# Minibinder design against 5-formyltetrahydrofolate cyclo-ligase

The target is a bacterial 5-formyltetrahydrofolate cyclo-ligase, an enzyme of folate metabolism. Its site is mostly helical, with adjoining loops, and mixes nonpolar side chains with many arginines.

Target sequence: MSVRSALPARQSRPRRSRSLALRTPRPQRRFPLPPLSARERSSTPLPASDDRRALRRDLRRRRRTLSQHDQRRASMALIRRLMRLAPLRRARHVALYLPENGEIDPTPLVAWLHRRGKQVYLPVLRPLVENRLWFVHWRFDTRMVLNRFRITEPDLRQSGDRIRRIAPWALDVVLMPLVGFDAQGHRLGMGGGFYDRTFAFASRPDGPRPALIGVAHHCQQVERLPHQPWDVNLDLIVSDRQTLTPATHNA

Starting minibinder, 93 residues: GGSSEEEARRMEERHDSYLAQSAWIILQLWKLLREEKAAGKPHGEKAKKLRKLLKKVEKLFDILFDADKPSDVELDQAEADVEEYVKELAALS

Predicted complex (target, then binder):
């Protein structure tokens, strides 16, 4: 049984693993994502999950149809906005991602981050732990491999240079890719709950936690997304056209 | 209109844009150099050209990174440099 056997073969069957967990840092426990397979799915009312799957397909198609030129322009517009963000300027430990499947590309930011003395980390699938991420220090010489979802990630077997992981709660900023978002700061991830599970501890009122910044193309904005209790709230959403501060939940 | 505040914002946007573009070029050059090394040609003609361009773009990046409110003339020069380096990158890709 693969980790994400429910994912469509074409749309990231080999390269999905984003988004994801709460409470005290210890002990960790897996979030109950919506009952996803088998009998749990059949007992759920006609679910928003069918609408979410269809919406994911539509939004992925929108970003996939962007030309290489449009992707480059969007990446530059994103980088300009990110460089001005106070949380990012203050951060020392920044997680970002390598773009896949038409995702907006934040990686040019790395040269700027390096010059400001910041440390950069990439997500890696945790071995043997369902739908959770490690974050591994990334340098230009870091050896990269394809994971089981055909997503490029740091090679954990780099014995020459010791792999340096960072605990998720020690990150200052996390740039996370979105499939969709709305003006309230609700989001649609890849469907595996990796970021939600990994950052569930961020719902705690005490203790340090990263600024969670969703990044996406403007064309991935929708009017409204449903909020789930286990969805980690974003602090900011940045696209090639705007920076959104999610509305207060008591609105 | 042509307010001093609006013009300053426009110049900041240009400055950030050329900084971001130079950062993008640097990243592409590192990718291409990595490919040359993987192909067993870390010191070949293409790799030498890539490193030469990388030095130029890194110099531009450092100038833009260190600049505080660059002038229109400095931004015009940065624009011309970026255009040149994008063309050089394309020729080496």
């Amino acid at each position: 049984m693969s980790v994400r056997s429910a994912l469509p073969a074409r749309q990231s069957r080999p390269r999905r693993s984003r988004s994801l967990a709460l409470r005290t840092p210890r002990p960790q426990r897996r979030f109950p994502l919506p009952p996803l397979s088998a009998r749990e799915r059949s007992s759920t009312p006609l679910p928003a999950s069918d609408d979410r799957r269809a919406l994911r397909r539509d939004l992925r198609r929108r970003r996939r149809t962007l030309s290489q030129h449009d992707q480059r322009r969007a990446s530059m517009a994103l980088i300009r906005r990110l460089m001005r963000l106070a949380p990012l300027r203050r951060a020392r430990h920044v997680a970002l991602y390598l773009p896949e499947n038409g995702e907006i590309d934040p990686t040019p930011l790395v040269a700027w981050l390096h010059r400001r003395g910041k440390q950069v980390y990439l997500p890696v699938l945790r071995p043997l732990v369902e739908n959770r991420l490690w974050f591994v220090h990334w340098r230009f010489d870091t050896r990269m491999v394809l994971n089981r979802f055909r997503i490029t990630e740091p090679d954990l077997r780099q014995s020459g240079d010791r792999i340096r992981r960072i605990a998720p709660w020690a990150l200052d900023v996390v740039l996370m890719p979105l499939v969709g978002f709305d003006a309230q700061g609700h989001r649609l991830g890849m469907g595996g709950g990796f970021y939600d599970r990994t950052f569930a501890f961020a719902s705690r009122p005490d203790g340090p936690r990263p600024a969670l910044i969703g990044v996406a193309h403007h064309c991935q904005q929708v009017e409204r997304l449903p909020h789930q209790p286990w969805d980690v709230n974003l602090d900011l959403i940045v696209s090639d056209r705007q920076t959104l501060t999610p509305a207060t939940h008591n609105a | 209109g042509g307010s001093s505040e609006e013009e300053a914002r426009r110049m900041e946007e240009r400055h950030d844009s050329y900084l971001a573009q130079s950062a993008w070029i640097i990243l592409q050059l590192w990718k291409l150099l990595r490919e040359e090394k993987a192909a067993g040609k870390p010191h070949g003609e293409k790799a030498k050209k890539l490193r030469k361009l990388l030095k130029k773009v890194e110099k531009l990046f450092d100038i833009l990174f260190d600049a505080d409110k660059p002038s229109d003339v400095e931004l015009d020069q940065a624009e011309a440099d970026v255009e040149e380096y994008v063309k050089e990158l394309a020729a080496l890709s």

Initially, binder helix 1 lays Leu19, Ala20, Trp24 and Leu27 against the site, while its Glu12 and Asp16 form salt bridges with target Arg84. Binder helix 2 meets target Trp112, Arg115 and Arg116.

All structures and effects on binding are computed, and none has been tested experimentally. Each trial modifies the best design so far, called the template, and is compared with it.

Trial 1. Here A23T lowers predicted binding. Binder Ala23, on helix 1, only grazes target Pro108 and Ala111, and with threonine the binder cannot be placed reliably. The space may be too tight for a branched, partly polar side chain. The template keeps alanine.

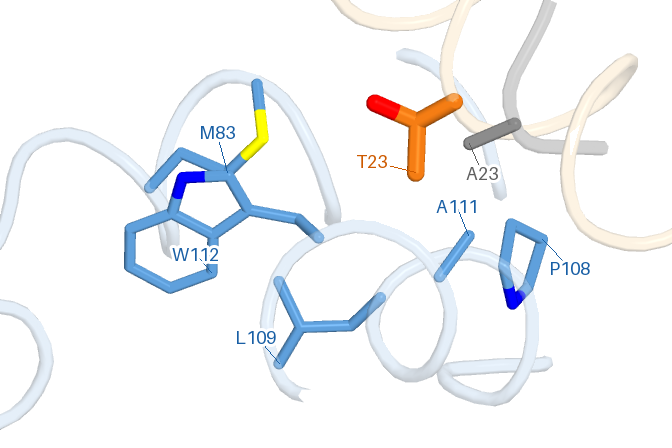
A23T with the old side chain in gray, the new one in orange, and target Met83, Pro108, Ala111 and Trp112 in blue. Here and below, any dashes link polar atoms that lie close in one sampled model; some don't hold up in repeat predictions, and the text doesn't count them.

Trial 2. Let's talk about L27K/R34K/F61R. It badly hurts predicted binding. In the template, binder Leu27 rests on target Thr107 and Pro108, binder Arg34 hydrogen-bonds to the backbone of target Phe140, and binder Phe61 lies against target Trp112 and Arg115. The variant has no dependable docked structure. Putting positive charges at two nonpolar contacts on an arginine-rich surface is a plausible cause, though no single substitution can be blamed. None is kept.

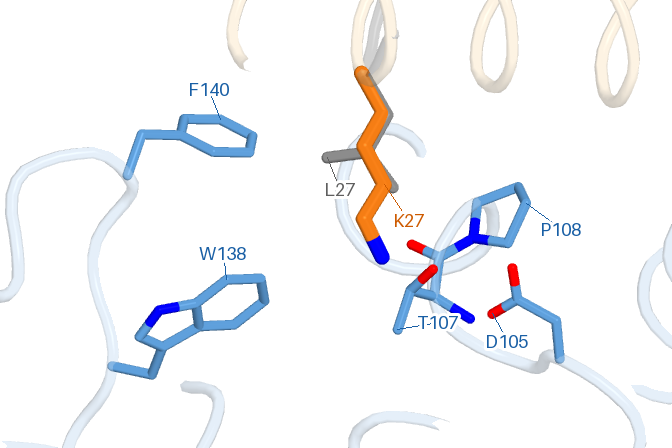
L27K, with the variant overlaid on the earlier design's pose, near target Thr107, Pro108, Trp138 and Phe140.

Trial 3. K31F on the target: predicted improvement. Neither lysine nor phenylalanine holds a consistent target contact at this helix 1 position. The binder shifts and carries one less positive charge, which may suit so basic a target, but the contacts do not explain the gain. K31F enters the template.

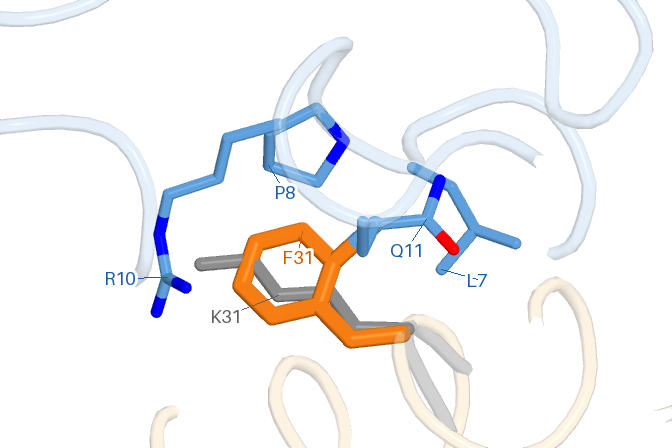
K31F, with the old binder overlaid on the new pose, near target Leu7, Pro8, Arg10 and Gln11.

Trial 4. Here F65D raises predicted binding. Binder Phe65, on helix 2, lies against target Trp112 and Arg116. Aspartate engages the same pair differently, accepting a hydrogen bond from the tryptophan and forming a salt bridge with the arginine. The binder also moves, bringing its Glu58 against target Arg115. This edge of the site seems to favor a complementary charge over an aromatic ring. F65D is carried forward.

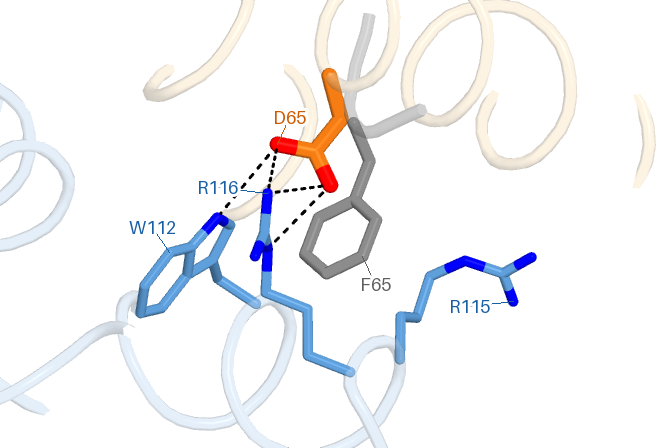
F65D with target Trp112, Arg115 and Arg116.

Trial 5. Let's talk about W30K. It is expected to hurt binding. Binder Trp30, on helix 1, covers target Val110, Ala111, His114 and Phe140, whereas lysine, in a shifted pose, reaches only Phe140. A thin, charged chain probably cannot replace a broad ring over this largely nonpolar patch. Tryptophan stays.

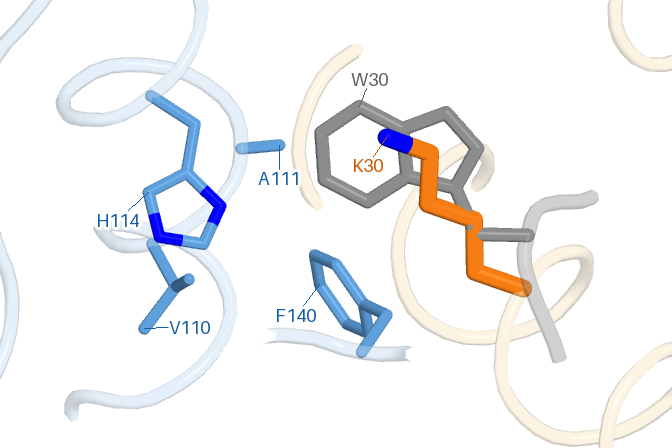
W30K with target Val110, Ala111, His114 and Phe140.

Trial 6. A20M on the target: large predicted impairment. Binder Ala20, on helix 1, sits against target Ile79, and methionine extends to target Met76 and Met83 as well. The binder shifts, and although its Asp16 gains a salt bridge with target Arg80, its Trp24 loses target Arg72 and Pro108. The longer side chain may wedge the helix away from more valuable contacts. The template is unchanged.

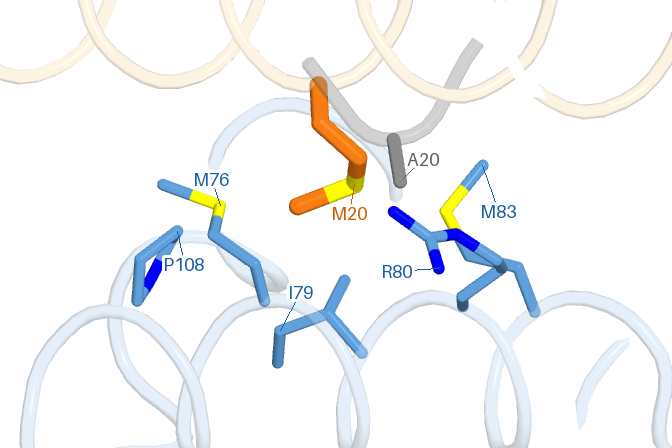
A20M with target Met76, Ile79, Arg80, Met83 and Pro108.

Trial 7. Here S17D/Q28L/L32K lowers computed binding. On helix 1, binder Ser17 just brushes target Arg80, and aspartate turns this into a salt bridge. Binder positions 28 and 32 have no lasting target contact before or after. The pose changes, but the contacts do not account for the loss, and the three effects cannot be separated. All three substitutions are dropped.

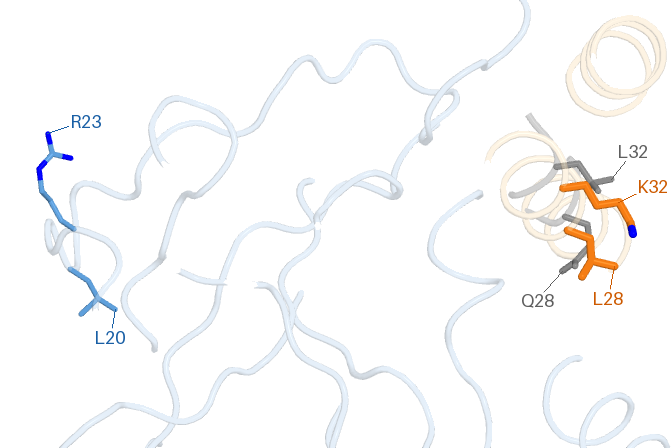
Q28L and L32K with target Leu20 and Arg23.

Trial 8. Let's talk about W24F. It hurts modeled binding. Phenylalanine at this helix 1 position touches the same target residues as tryptophan: Arg72, Met76 and Pro108. However, the binder moves and its Ala20 loses target Ile79, suggesting that the choice of ring affects how the neighboring turn of helix sits. The template retains tryptophan.

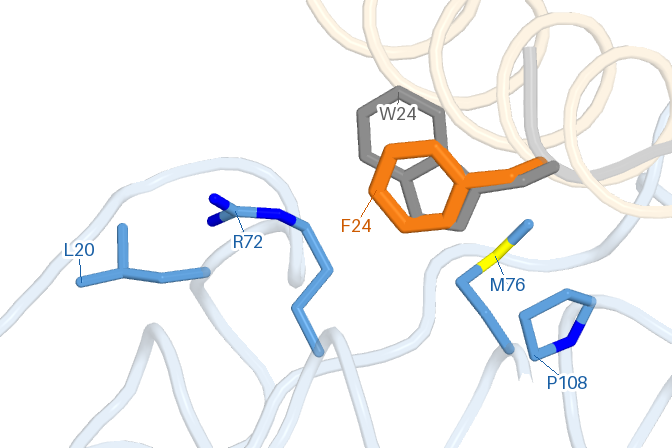
W24F with target Leu20, Arg72, Met76 and Pro108.

Trial 9. R34E on the target: a predicted wash. Binder Arg34, on helix 1, leans on target Phe140 and donates a hydrogen bond to its backbone. Glutamate keeps the packing in a shifted pose but loses the bond. Either that bond contributes little or something offsets it, perhaps the added negative charge. The template keeps arginine.

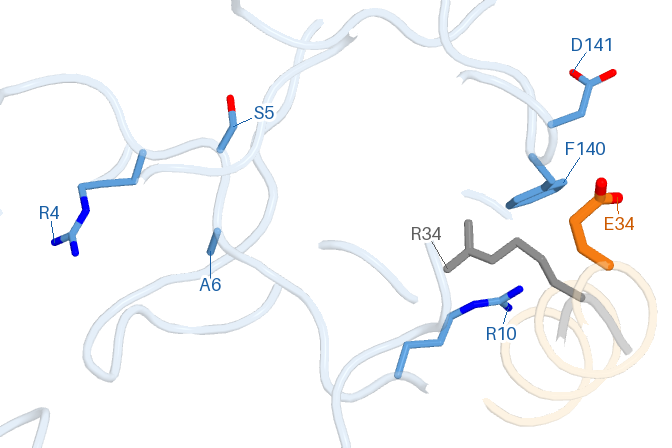
R34E with target Arg4, Arg10, Phe140 and Asp141.

Trial 10. Here W24F/W30D/E35A sharply lowers predicted binding. The two binder tryptophans cover separate patches, one around target Met76 and the other around target Val110, while binder Glu35 has no regular partner. No trustworthy pose emerges for the variant. W24F is already unfavorable alone, and aspartate on a nonpolar patch probably adds to the damage, though its share is unknown. The template stands.

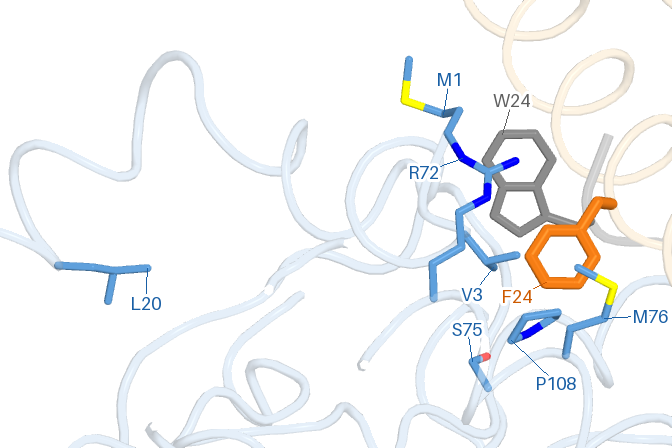
W24F with target Arg72, Ser75, Met76 and Pro108.

Trial 11. Let's talk about L27V/V86F/A90D. It greatly helps predicted binding. At binder position 27, valine keeps leucine's contacts with target Thr107 and Pro108 and adds Phe140. On helix 3, two previously unengaged positions reach the site: binder Phe86 settles on target Arg72 and Met76, and binder Asp90 lightly touches that arginine.

As the pose adjusts, target Arg115 trades binder Glu58 for packing with binder Asp62 and Asp65. The latter gains a salt bridge to it but loses the hydrogen bond to target Trp112. A wider interface may explain the gain, but no substitution is tested alone. All three enter the template.

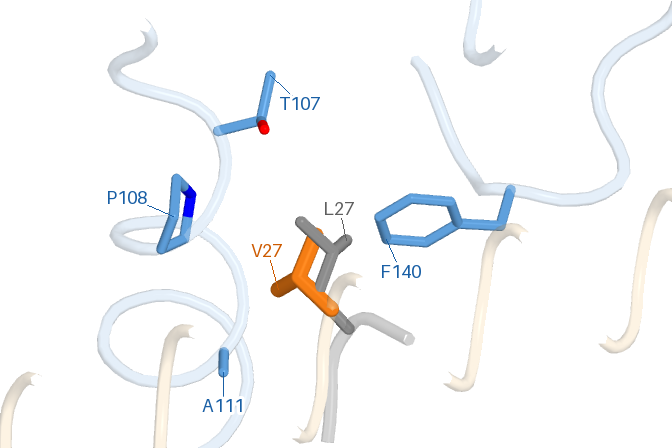
L27V with target Thr107, Pro108, Ala111 and Phe140.

Trial 12. F31L on the target: large predicted impairment. In the current template, binder Phe31 nestles against target Trp138 and Phe140. Leucine leaves both and touches target Leu7 instead. In the shifted pose, binder Asp62 and Asp65 lose contacts with target Arg115, although binder Glu58 regains its salt bridge and Asp65 its hydrogen bond. An aromatic ring likely fits the two target rings better than a branched aliphatic chain does. Phenylalanine remains.

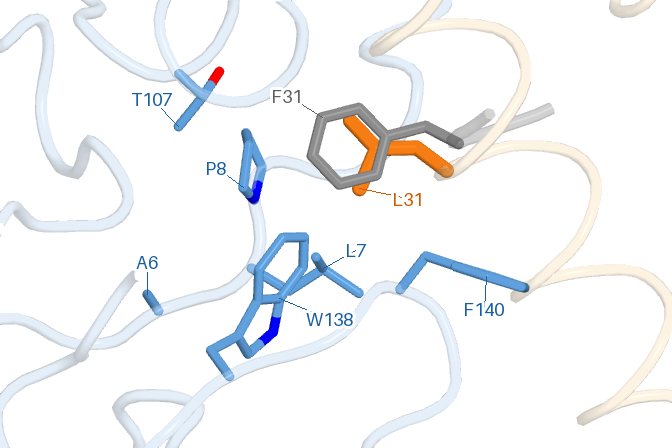
F31L with target Leu7, Thr107, Trp138 and Phe140.

Trial 13. Here Q28L strongly lowers expected binding. Binder Gln28, on helix 1, has no stable partner, while leucine picks up target Pro27, outside the main site. The binder moves, placing its Arg34 near the like charge of target Arg23. Binder Val27, Phe31 and Asp62 lose their packing with target Phe140, Trp138 and Arg115, respectively, though binder Glu58 pairs with Arg115. The new hydrophobic contact may draw the binder into a poorer position. Glutamine stays.

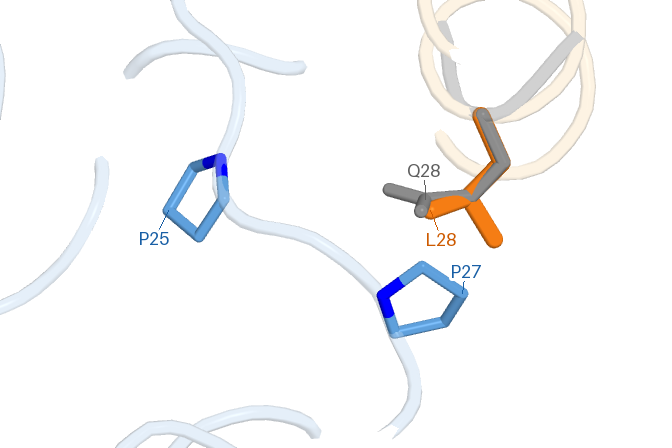
Q28L, with the old binder overlaid on the new pose, near target Pro25 and Pro27.

Trial 14. Let's talk about L19F. It is predicted to hurt binding. Binder Leu19, on helix 1, contacts target Met83, and phenylalanine also reaches target Trp112. With the accompanying shift, binder Glu12 loses its packing against target Arg84, as do binder Asp62 and Asp65 against target Arg115. The extra bulk apparently costs more elsewhere than it gains locally. The template keeps leucine.

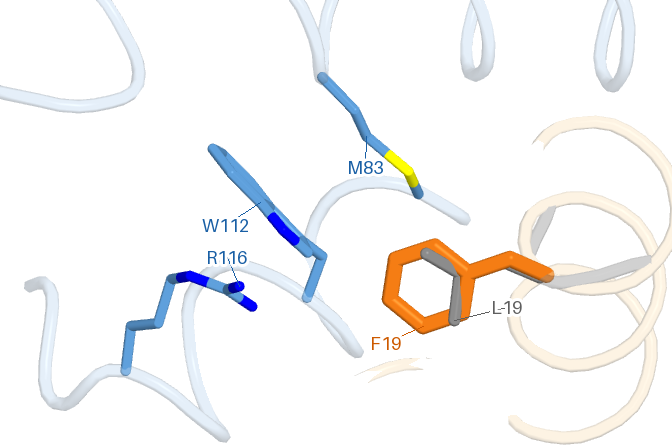
L19F, with the old binder overlaid on the new pose, near target Met83, Trp112 and Arg116.

Trial 15. W24Y on the target: predicted improvement. Tyrosine preserves the contacts with target Arg72, Met76 and Pro108 and adds Ser75, while a shift separates binder Val27 from target Phe140. Since phenylalanine fares worse than tryptophan in an earlier template, a polar group on the ring may matter, although no hydrogen bond is evident. W24Y is carried forward.

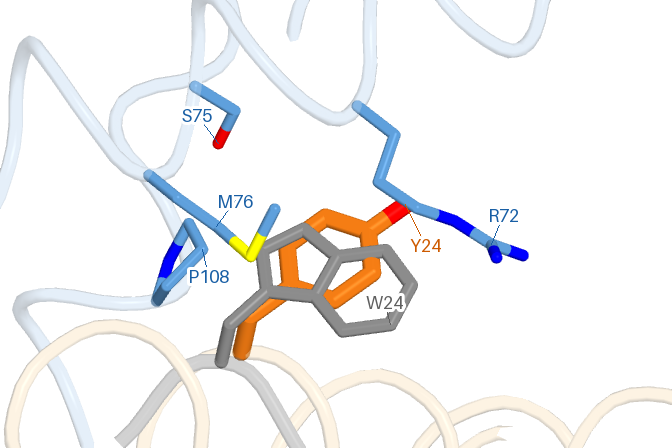
W24Y with target Arg72, Ser75, Met76 and Pro108.

The best design overall carries W24Y/L27V/K31F/F65D/V86F/A90D. Its interface is confidently modeled, and it is predicted to bind far better than the starting design.

Final sequence: GGSSEEEARRMEERHDSYLAQSAYIIVQLWFLLREEKAAGKPHGEKAKKLRKLLKKVEKLFDILDDADKPSDVELDQAEADVEEYFKELDALS

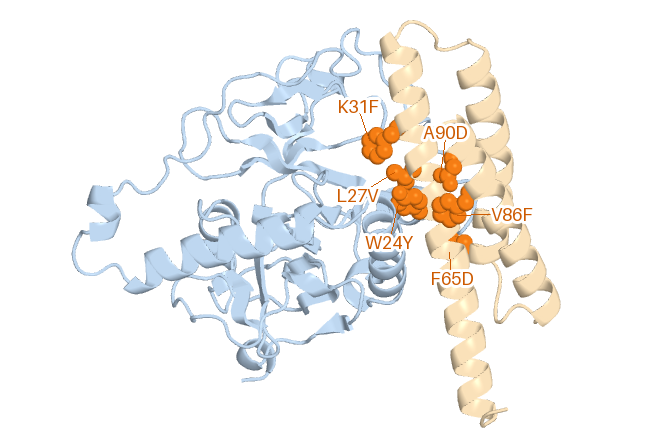
The final complex, with the target in pale blue, the binder in pale orange, and side chains that differ from the start as orange spheres.

The predictions favor a binder whose helix 1 supplies a closely fitted, mostly nonpolar core. That means tyrosine at 24 against target Met76 and Pro108, tryptophan at 30 over target Val110, Ala111 and His114, and phenylalanine at 31 beside target Trp138. Alongside these rings, they favor alanine at 20 and 23 and leucine at 19. Binder Val27, Phe61 and Phe86 extend the packing, though none is tested alone.

Around this core, the favored design sets acidic side chains against the target's arginines: binder Glu12 and Asp16 at Arg84, binder Asp62, Asp65 and Asp66 at the Arg115 and Arg116 pair, and binder Asp90 at Arg72. Of these, only Asp65 is shown individually to improve predicted binding.

The predictions disfavor extra bulk at binder positions 19, 20 and 23, phenylalanine at 24, charge at 30, and leucine at 28 or 31. They suggest judging every added contact by what it displaces across the rest of the interface.